The target was an Asp23/Gls24 family envelope stress response protein, possibly a single domain of it. The site comprised a helix, a neighbouring strand and nearby loops. All structures and binding effects described here were predicted by computation, and none is an experimental finding.

Target sequence: MSGSIHITEAALASLIGLTAHEIPGVVGMAPANLKEGLSRVLGRANASDGVVIGKDNGKFTADLYIVAAYGVSIPTVARNITDRVEHVVRTQAGIELAATRVHAVGVQRV

Starting minibinder (82 residues): MSELEKLIEELKEIEDVEFEYLEPINEDGEEYVEMRFIIPRGDSDDEKKKNKIEITIILEKDEDIVVEQLKFSLEDAKKYVQ

This is the structural model for those sequences.
């Protein structure tokens, strides 16, 4: 090992958001500029590309805010996101997330 | 009992699934639907107790879309609690 791995919360959020965006059924992350007033009211303005990093007992947690494609199973998409995100964060950042929470805040035709 | 109400009741009855259905009103006076789930994940009973997937689904109040997602949620939950 050539040294310690240091990751900022911003870099972790970016890794997670890019990973989630690649999952089939995800139209995009839900940034503060969402056009639907409902989603904007949820107060996620400070989320980095729809990802909010937190801490629980010294371990990182992740809350993901996505827009799903119309007609897909959101629970299936959320399972796929969770599985892939936890895998990528563990293998590429060396972090075990204490929780991964998926918030689908809208559906959109693509 | 409507199809929506039947699906909500059926989801509430599933053991090991935490489920909540809300119809809040935002600041603009628009009604929306919020569904919250905590569902087991894993291949064994021990993993399922420790590994949970937490999902929130927030949708404009459109009964067809809401019913569709409730059906998907019920199918998903039943797959993982057997």
């Amino acid at each position: 090992m050539s040294g310690s791995i240091h990751i900022t919360e911003a870099a972790l959020a970016s890794l997670i958001g890019l990973t989630a965006h690649e999952i089939p059924g995800v139209v995009g992350m839900a940034p503060a500029n969402l056009k639907e007033g409902l989603s904007r009211v949820l107060g996620r303005a400070n989320a980095s590309d729809g990802v909010v990093i937190g801490k629980d007992n010294g371990k990182f947690t992740a809350d993901l805010y996505i827009v799903a494609a119309y007609g897909v199973s959101i629970p299936t998409v959320a399972r796929n996101i969770t599985d892939r995100v936890e895998h990528v964060v563990r293998t590429q950042a060396g972090i075990e997330l204490a929780a991964t929470r998926v918030h689908a805040v809208g559906v959109q035709r693509v | 009992m409507s199809e929506l109400e039947k699906l909500i009741e059926e989801l509430k009855e599933i053991e090991d699934v935490e489920f909540e259905y809300l119809e809040p009103i935002n600041e603009d006076g628009e009604e929306y639907v919020e569904m919250r789930f905590i569902i087991p994940r894993g291949d064994s009973d021990d993993e399922k107790k420790k590994n949970k997937i937490e999902i929130t689904i927030i949708l404009e109040k459109d009964e067809d879309i809401v019913v569709e997602q409730l059906k998907f949620s019920l199918e998903d939950a039943k797959k993982y609690v057997q």

The binder's third strand paired with the target's backbone from Val102 to Gly106, while its third helix lay along the target's Tyr70 to Arg79. Each design introduced one or more swaps into the baseline, the best binder so far, and was compared with it.

## Design 1

In p.Ser2Thr/p.Ile53Leu/p.Glu54Tyr, loop residue Ser2 had no stable target contact. On the pairing strand, Ile53 had touched the target's Arg79, and Glu54 had formed a salt bridge with its Arg101. The predicted effect was strongly negative. Leu53 also reached the target's Ala78 and Thr82, and Tyr54 met Arg101 without the bridge, but the binder moved and its Gln69 lost its hydrogen bonds. No single swap could be blamed.

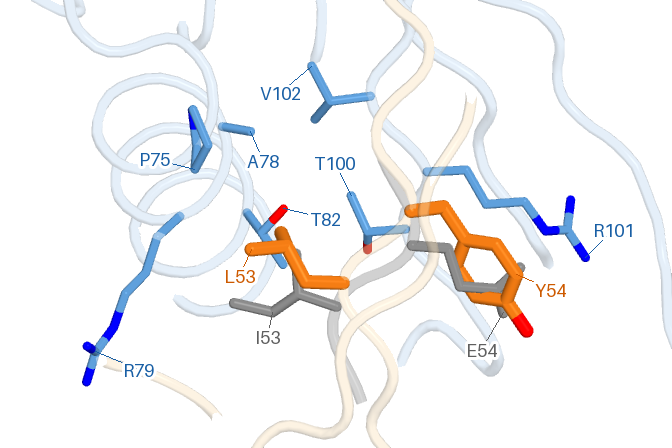
Swaps p.Ile53Leu/p.Glu54Tyr near target Ala78, Arg79, Thr82 and Arg101, with old side chains gray, new ones orange and target residues blue. In every panel, a dashed line is a polar contact in that particular model; the text follows the consensus of the predictions, so the two can differ.

## Design 2

The swap p.Ile65Ala shortened a third-helix residue that had rested against the target's Tyr70 and Val107. It was predicted to be strongly deleterious. Ala65 held neither contact and the binder repositioned, suggesting that a methyl group was too small to anchor the helix on this hydrophobic patch.

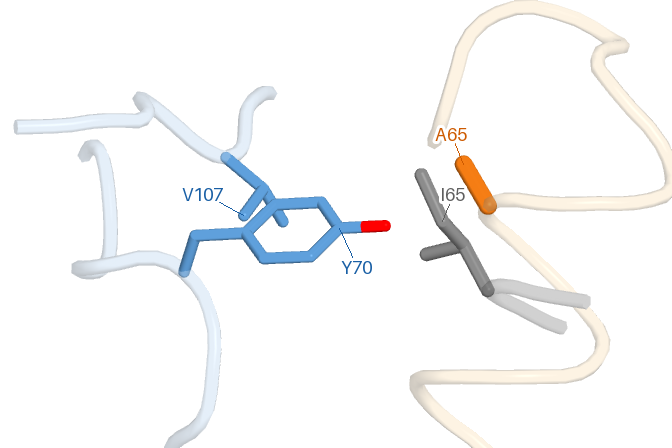
Swap p.Ile65Ala with target Tyr70 and Val107.

## Design 3

Further along that helix, p.Asp76Glu lengthened an acid that had touched the target's Pro75 and formed a salt bridge with its Arg79. The predicted effect was neutral, and the baseline stood. Glu76 kept both interactions and hydrogen-bonded to the target's Thr76, so charge appeared to matter more than length.

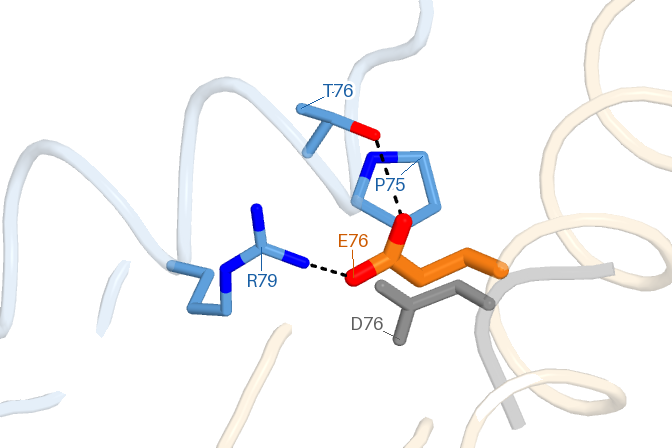
Swap p.Asp76Glu with target Pro75, Thr76 and Arg79.

## Design 4

With p.Phe72Tyr, a hydroxyl was added to a helix residue lying over the target's Val72 and Ser73. This was predicted to be deleterious. Tyr72 extended to the target's Gly71, but binder Asp76 lost its salt bridge. Accommodating the hydroxyl may have disturbed the helix's fit.

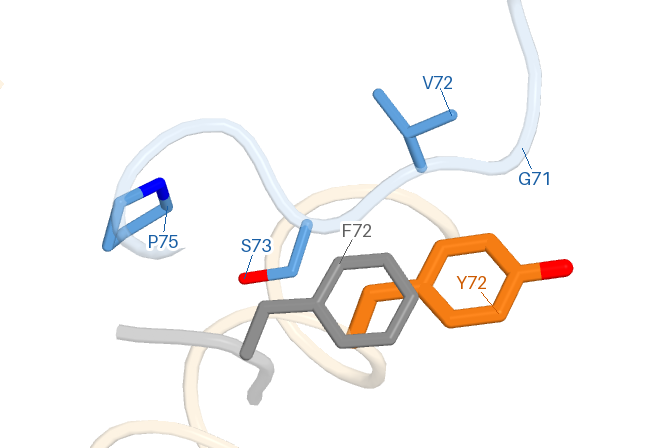
Swap p.Phe72Tyr with target Gly71, Val72, Ser73 and Pro75.

## Design 5

The swap p.Tyr80Thr removed a ring that had leaned on the target's Arg79 from the end of the third helix. The predicted effect was negative. Thr80 hydrogen-bonded to Arg79 instead, and other contacts were gained, so the contacts did not readily explain the decline.

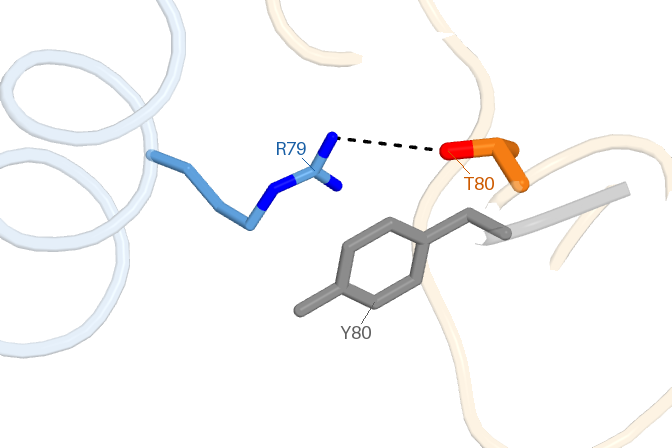
Swap p.Tyr80Thr with target Arg79.

## Design 6

In p.Ile55Met/p.Ile65Met/p.Gln69Met, strand residue Ile55 had contacted the target's Pro75 and Ala78, and Ile65 its Tyr70 and Val107. Helix residue Gln69 had hydrogen-bonded to the backbone of target Val72 and Ile74. The combination was predicted to be deleterious. The methionines preserved or extended the hydrophobic contacts, but Met69 could not replace the amide's hydrogen bonds, the binder moved, and its Asp76 salt bridge broke. These polar losses were a plausible cause.

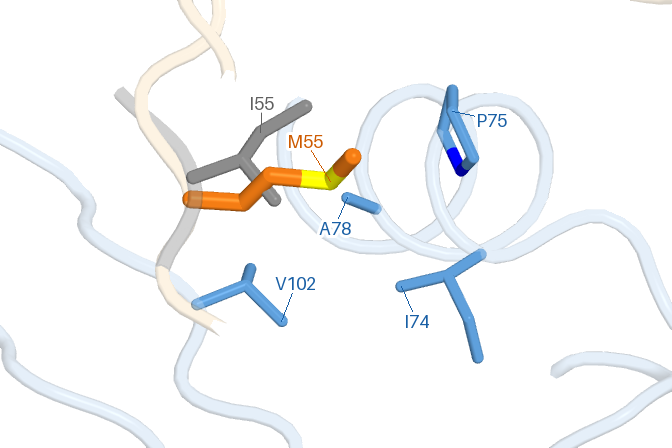
Swap p.Ile55Met with target Ile74, Pro75, Ala78 and Val102.

## Design 7

The swap p.Glu27Gly affected a loop residue with no lasting target contact. It was predicted to be neutral and was not kept. Gly27 also made no contact. Binder Tyr32 and Ile58 lost touch with the target's Leu38, which suggested that those interactions contributed little.

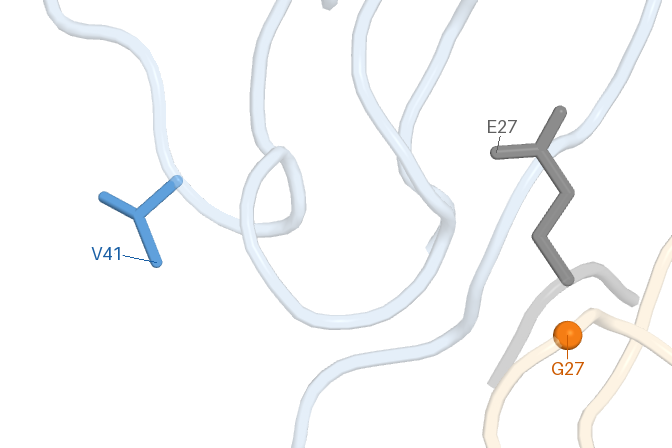
Swap p.Glu27Gly with target Val41.

## Design 8

Loop residues changed in p.Asn26Asp/p.Arg41Lys/p.Ser44Pro. Asn26 had grazed the target's Leu38, Arg41 had formed salt bridges with its Asp83 and Glu86, and Ser44 had no stable contact. The predicted effect was neutral, leaving the baseline unchanged. Asp26 and Pro44 stayed clear of the target. Lys41 kept the Glu86 bridge and made a backbone hydrogen bond to target Arg79, so retaining the positive charge may have sufficed.

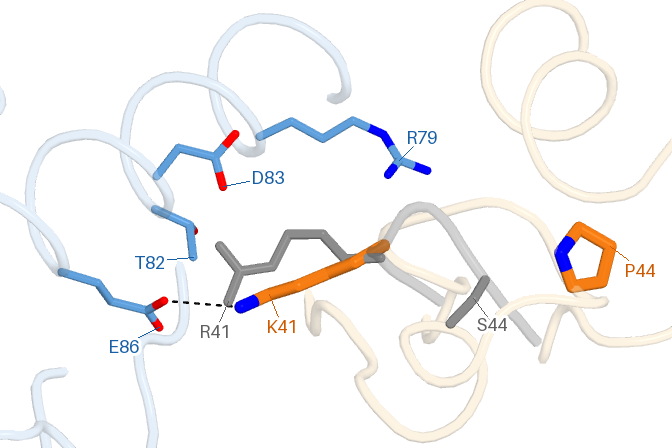
Swaps p.Arg41Lys/p.Ser44Pro with target Arg79, Thr82, Asp83 and Glu86.

## Design 9

In p.Glu54Ile/p.Glu60Asp/p.Glu68Lys, Glu54 had paired with the target's Arg101, while loop residue Glu60 and helix residue Glu68 had only brushed its Leu38 and Gly71, respectively. A strongly negative effect was predicted. The binder could not be placed reliably, so neither new contacts nor a cause could be assigned.

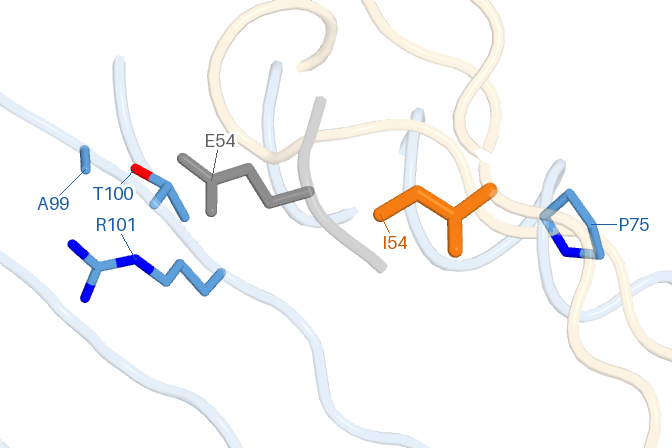
Swap p.Glu54Ile laid onto the baseline pose, with target Ala99, Thr100 and Arg101.

## Design 10

The design p.Asn26Phe/p.Ile58Trp/p.Tyr80Val replaced Asn26, at the fringe of the target's Leu38; strand residue Ile58, against its Leu38 and Val105; and Tyr80, against its Arg79. It was predicted to be neutral and was set aside. Phe26 and Trp58 both met Leu38, but Val80 scarcely reached Arg79, and hydrogen bonds to the target's Gly106 and His103 disappeared. Gains and losses may have cancelled.

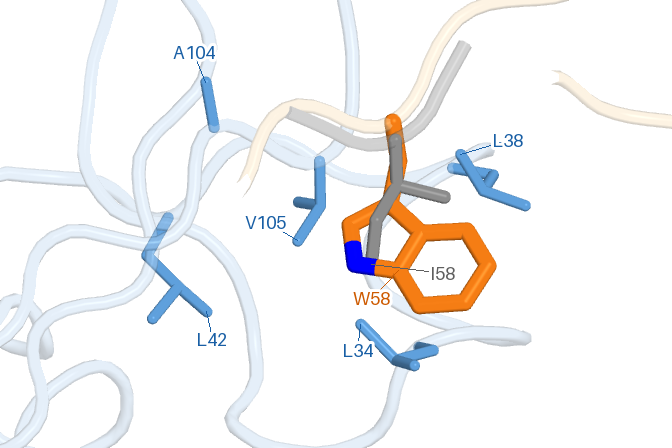
Swap p.Ile58Trp with target Leu34, Leu38, Leu42, Ala104 and Val105.

## Design 11

Here p.Asn26Asp was made alone, at the loop position that had skimmed the target's Leu38. The predicted effect was neutral, and the baseline remained. Asp26 only grazed the target's Lys35, apparently too loosely for the opposite charges to help.

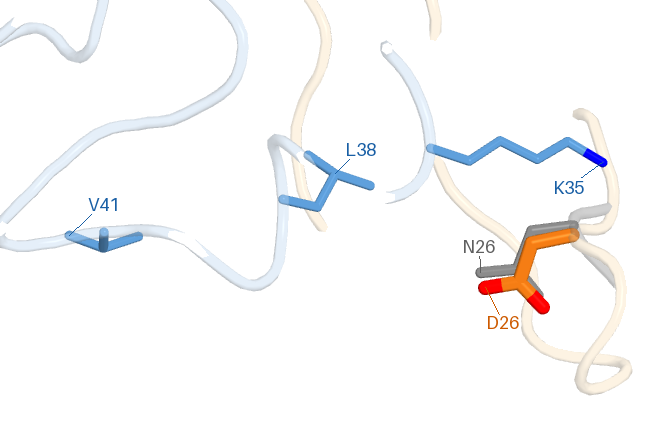
Swap p.Asn26Asp with target Lys35, Leu38 and Val41.

## Design 12

In p.Arg41Ala/p.Ile58Lys/p.Ile65Trp, Arg41 had bridged the target's Asp83 and Glu86, Ile58 had met its Leu38 and Val105, and Ile65 its Tyr70 and Val107. The set was predicted to be strongly deleterious, and no dependable binding arrangement emerged. Lost salt bridges, a charge on a hydrophobic surface and excess bulk at position 65 were all possible causes.

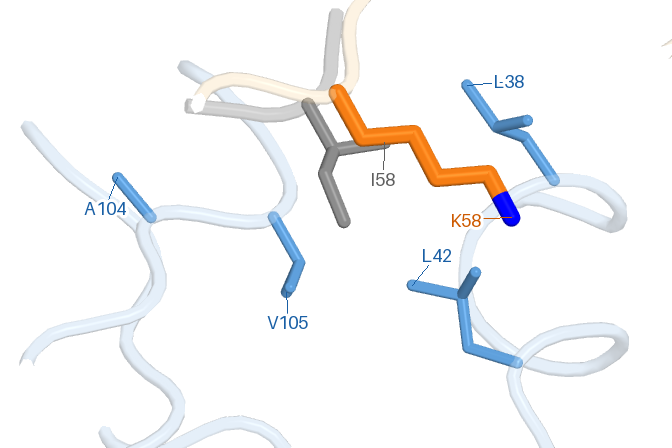
Swap p.Ile58Lys laid onto the baseline pose, with target Leu38, Leu42, Ala104 and Val105.

## Design 13

The single swap p.Ile53Leu altered the strand residue that had touched the target's Arg79. It was predicted to be beneficial and became the new baseline. Leu53 contacted the target's Ala78 as well as Arg79, probably because branching further from the backbone fitted this helix face better. Leucine alone was therefore unlikely to explain the decline in design 1.

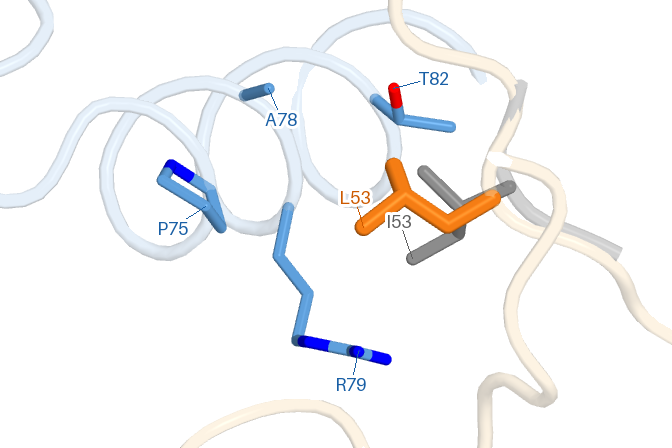
Swap p.Ile53Leu with target Pro75, Ala78, Arg79 and Thr82.

## Design 14

In p.Tyr32Phe/p.Glu60Lys/p.Phe72Ser, loop residue Tyr32 had touched the target's Leu38, Glu60 had no stable contact, and Phe72 had covered the target's Gly71 to Ser73. The predicted effect was negative. Phe32 and Lys60 made no lasting contact, Ser72 reached only Ser73, and binder Ile58 lost its backbone bond to target Gly106. Reduced coverage at position 72 was a likely contributor, though it was not isolated.

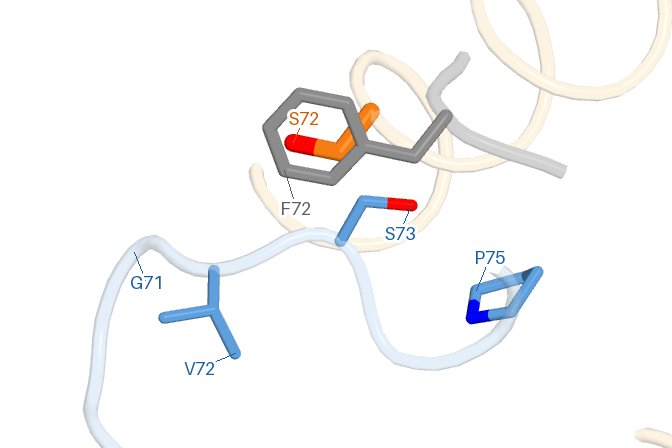
Swap p.Phe72Ser with target Gly71, Val72, Ser73 and Pro75.

## Design 15

The design p.Tyr32Pro/p.Leu53Glu/p.Asp76Lys changed Tyr32, beside the target's Leu38; Leu53, against its Ala78 and Arg79; and Asp76, the salt-bridge partner of Arg79. It was predicted to be strongly deleterious, with the binder's position left uncertain. Lys76 could have repelled Arg79, and Glu53 would have put a charge where leucine had fitted, but these effects could not be separated.

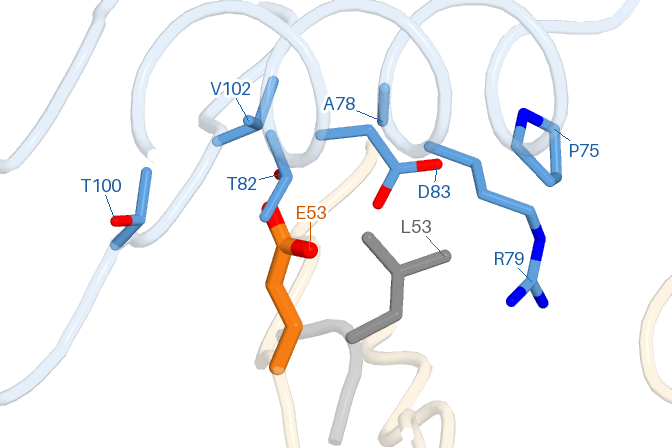
Swap p.Leu53Glu laid onto the baseline pose, with target Pro75, Ala78, Arg79 and Thr82.

## Design 16

In p.Arg41Lys/p.Leu53Ser/p.Ile58Glu, Arg41 had engaged the target's Thr82, Asp83 and Glu86, Leu53 its Ala78 and Arg79, and Ile58 its Leu34 and Val105. The predicted effect was strongly negative, and no trustworthy complex was obtained. Since Lys41 had been tolerated in design 8, the polar replacements on the strand were the likelier cause.

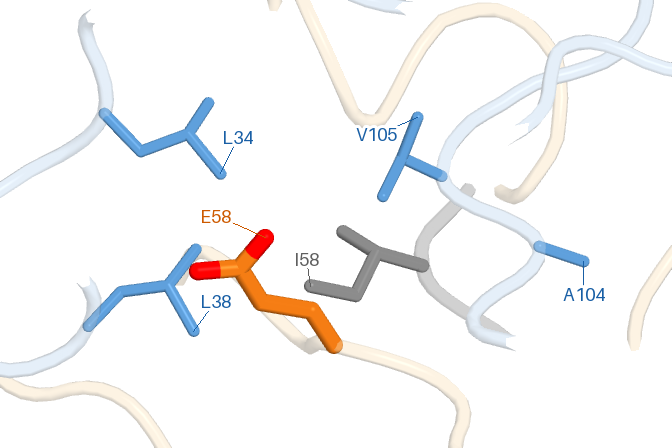
Swap p.Ile58Glu with target Leu34, Leu38, Ala104 and Val105.

## Design 17

The design p.Leu22Glu/p.Glu54Tyr/p.Tyr80Gln replaced first-strand Leu22, which had no stable target contact; Glu54, which in this baseline touched the target's Arg101 without a salt bridge; and Tyr80, beside its Arg79. The predicted effect was positive, and all three swaps entered the baseline. Glu22 remained out of contact, Tyr54 lay against Arg101 and kept the backbone bond to target Val102, and Gln80 still met Arg79. An aromatic ring can stack favorably with arginine, but the largely unchanged contacts did not show which swap helped.

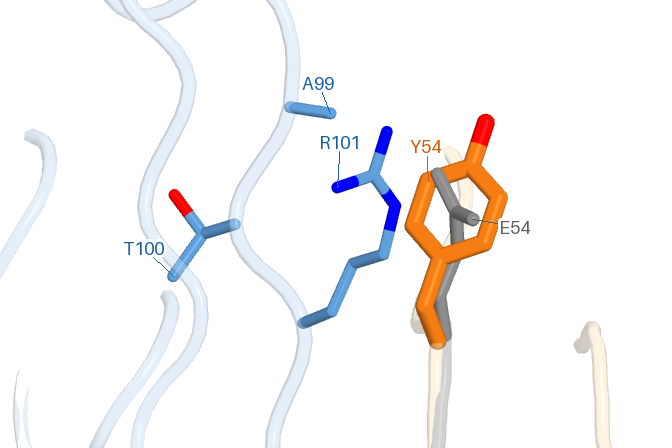
Swap p.Glu54Tyr with target Ala99, Thr100 and Arg101.

## Design 18

In p.Asp28Ala/p.Arg41Gln/p.Tyr54Trp, loop residue Asp28 had no stable contact, Arg41 had bridged the target's Asp83 and Glu86, and Tyr54 had rested on its Arg101. This combination was predicted to be deleterious. Ala28 brushed the target's Glu36 and Trp54 kept the tyrosine's contacts. Gln41 hydrogen-bonded to target Arg79 and Asp83 but formed no salt bridge, making the lost charge the most plausible explanation.

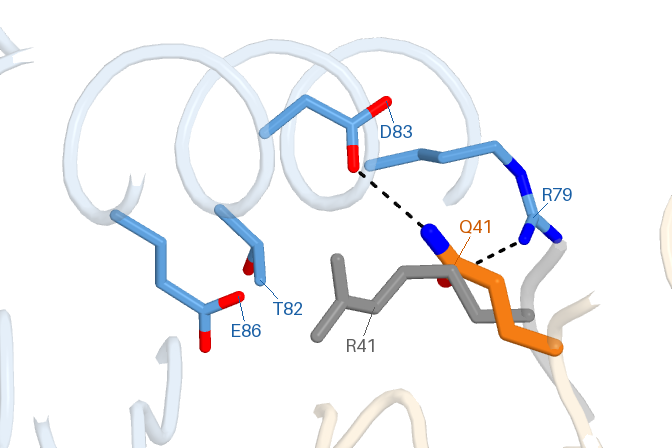
Swap p.Arg41Gln with target Arg79, Thr82, Asp83 and Glu86.

## Design 19

The swap p.Asp76Glu was applied to the updated baseline, where Asp76 still engaged the target's Pro75 and Arg79. It was predicted to be neutral and was not adopted. Glu76 preserved the contact and the salt bridge, again suggesting that either acid served.

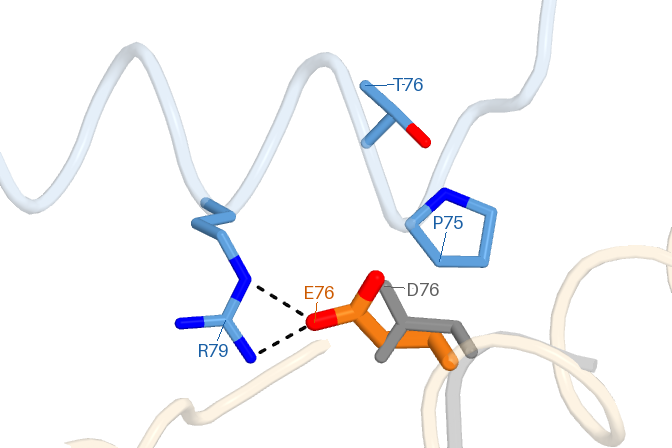
Swap p.Asp76Glu with target Pro75, Thr76 and Arg79.

## The best design and the target's preferences

Design 17 was the best overall, carrying p.Leu22Glu/p.Ile53Leu/p.Glu54Tyr/p.Tyr80Gln relative to the start. Together these swaps were predicted to be strongly beneficial, and the interface was modelled with confidence.

Final sequence: MSELEKLIEELKEIEDVEFEYEEPINEDGEEYVEMRFIIPRGDSDDEKKKNKLYITIILEKDEDIVVEQLKFSLEDAKKQVQ

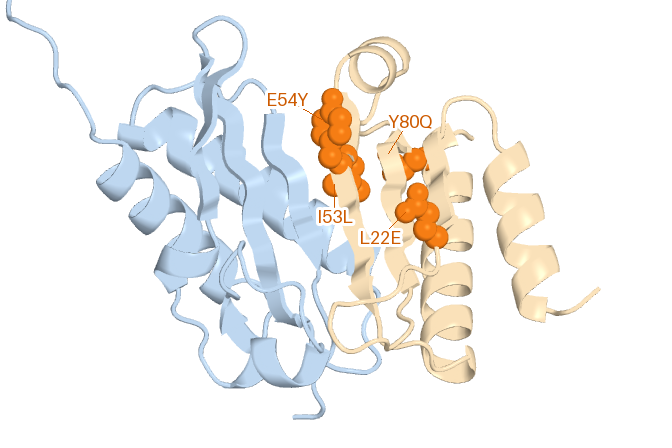
The final complex, with the target pale blue, the binder pale orange and side chains that differ from the start as orange spheres.

The predictions favored a binder strand whose residues 54, 56 and 58 paired with the backbone of target Val102, Ala104 and Gly106. Hydrophobic side chains suited this strand: leucine at 53 against the target's Ala78 and Arg79, and isoleucines at 55, 57 and 58 against its Pro75, Ile74 and Val105. Tyrosine at 54 was compatible with the target's Arg101, although its benefit depended on context and was never isolated.

On the binder's helix, the predictions favored isoleucine at 65 against target Tyr70, glutamine at 69 for hydrogen bonds to the target backbone, and phenylalanine at 72 over target Val72 and Ser73. Complementary charges completed the interface: either acid at binder position 76 for target Arg79, and a basic residue at 41 for target Asp83 and Glu86. Glutamine at 80 was accommodated, while swaps at loop positions 26 and 27 made little difference.

The clearest swaps to avoid were alanine at 65, tyrosine at 72 and threonine at 80, each predicted to be deleterious alone. Combined swaps also argued, less directly, against polar or charged residues at 53 and 58, losing the amide at 69, removing the charge at 41 and reversing it at 76.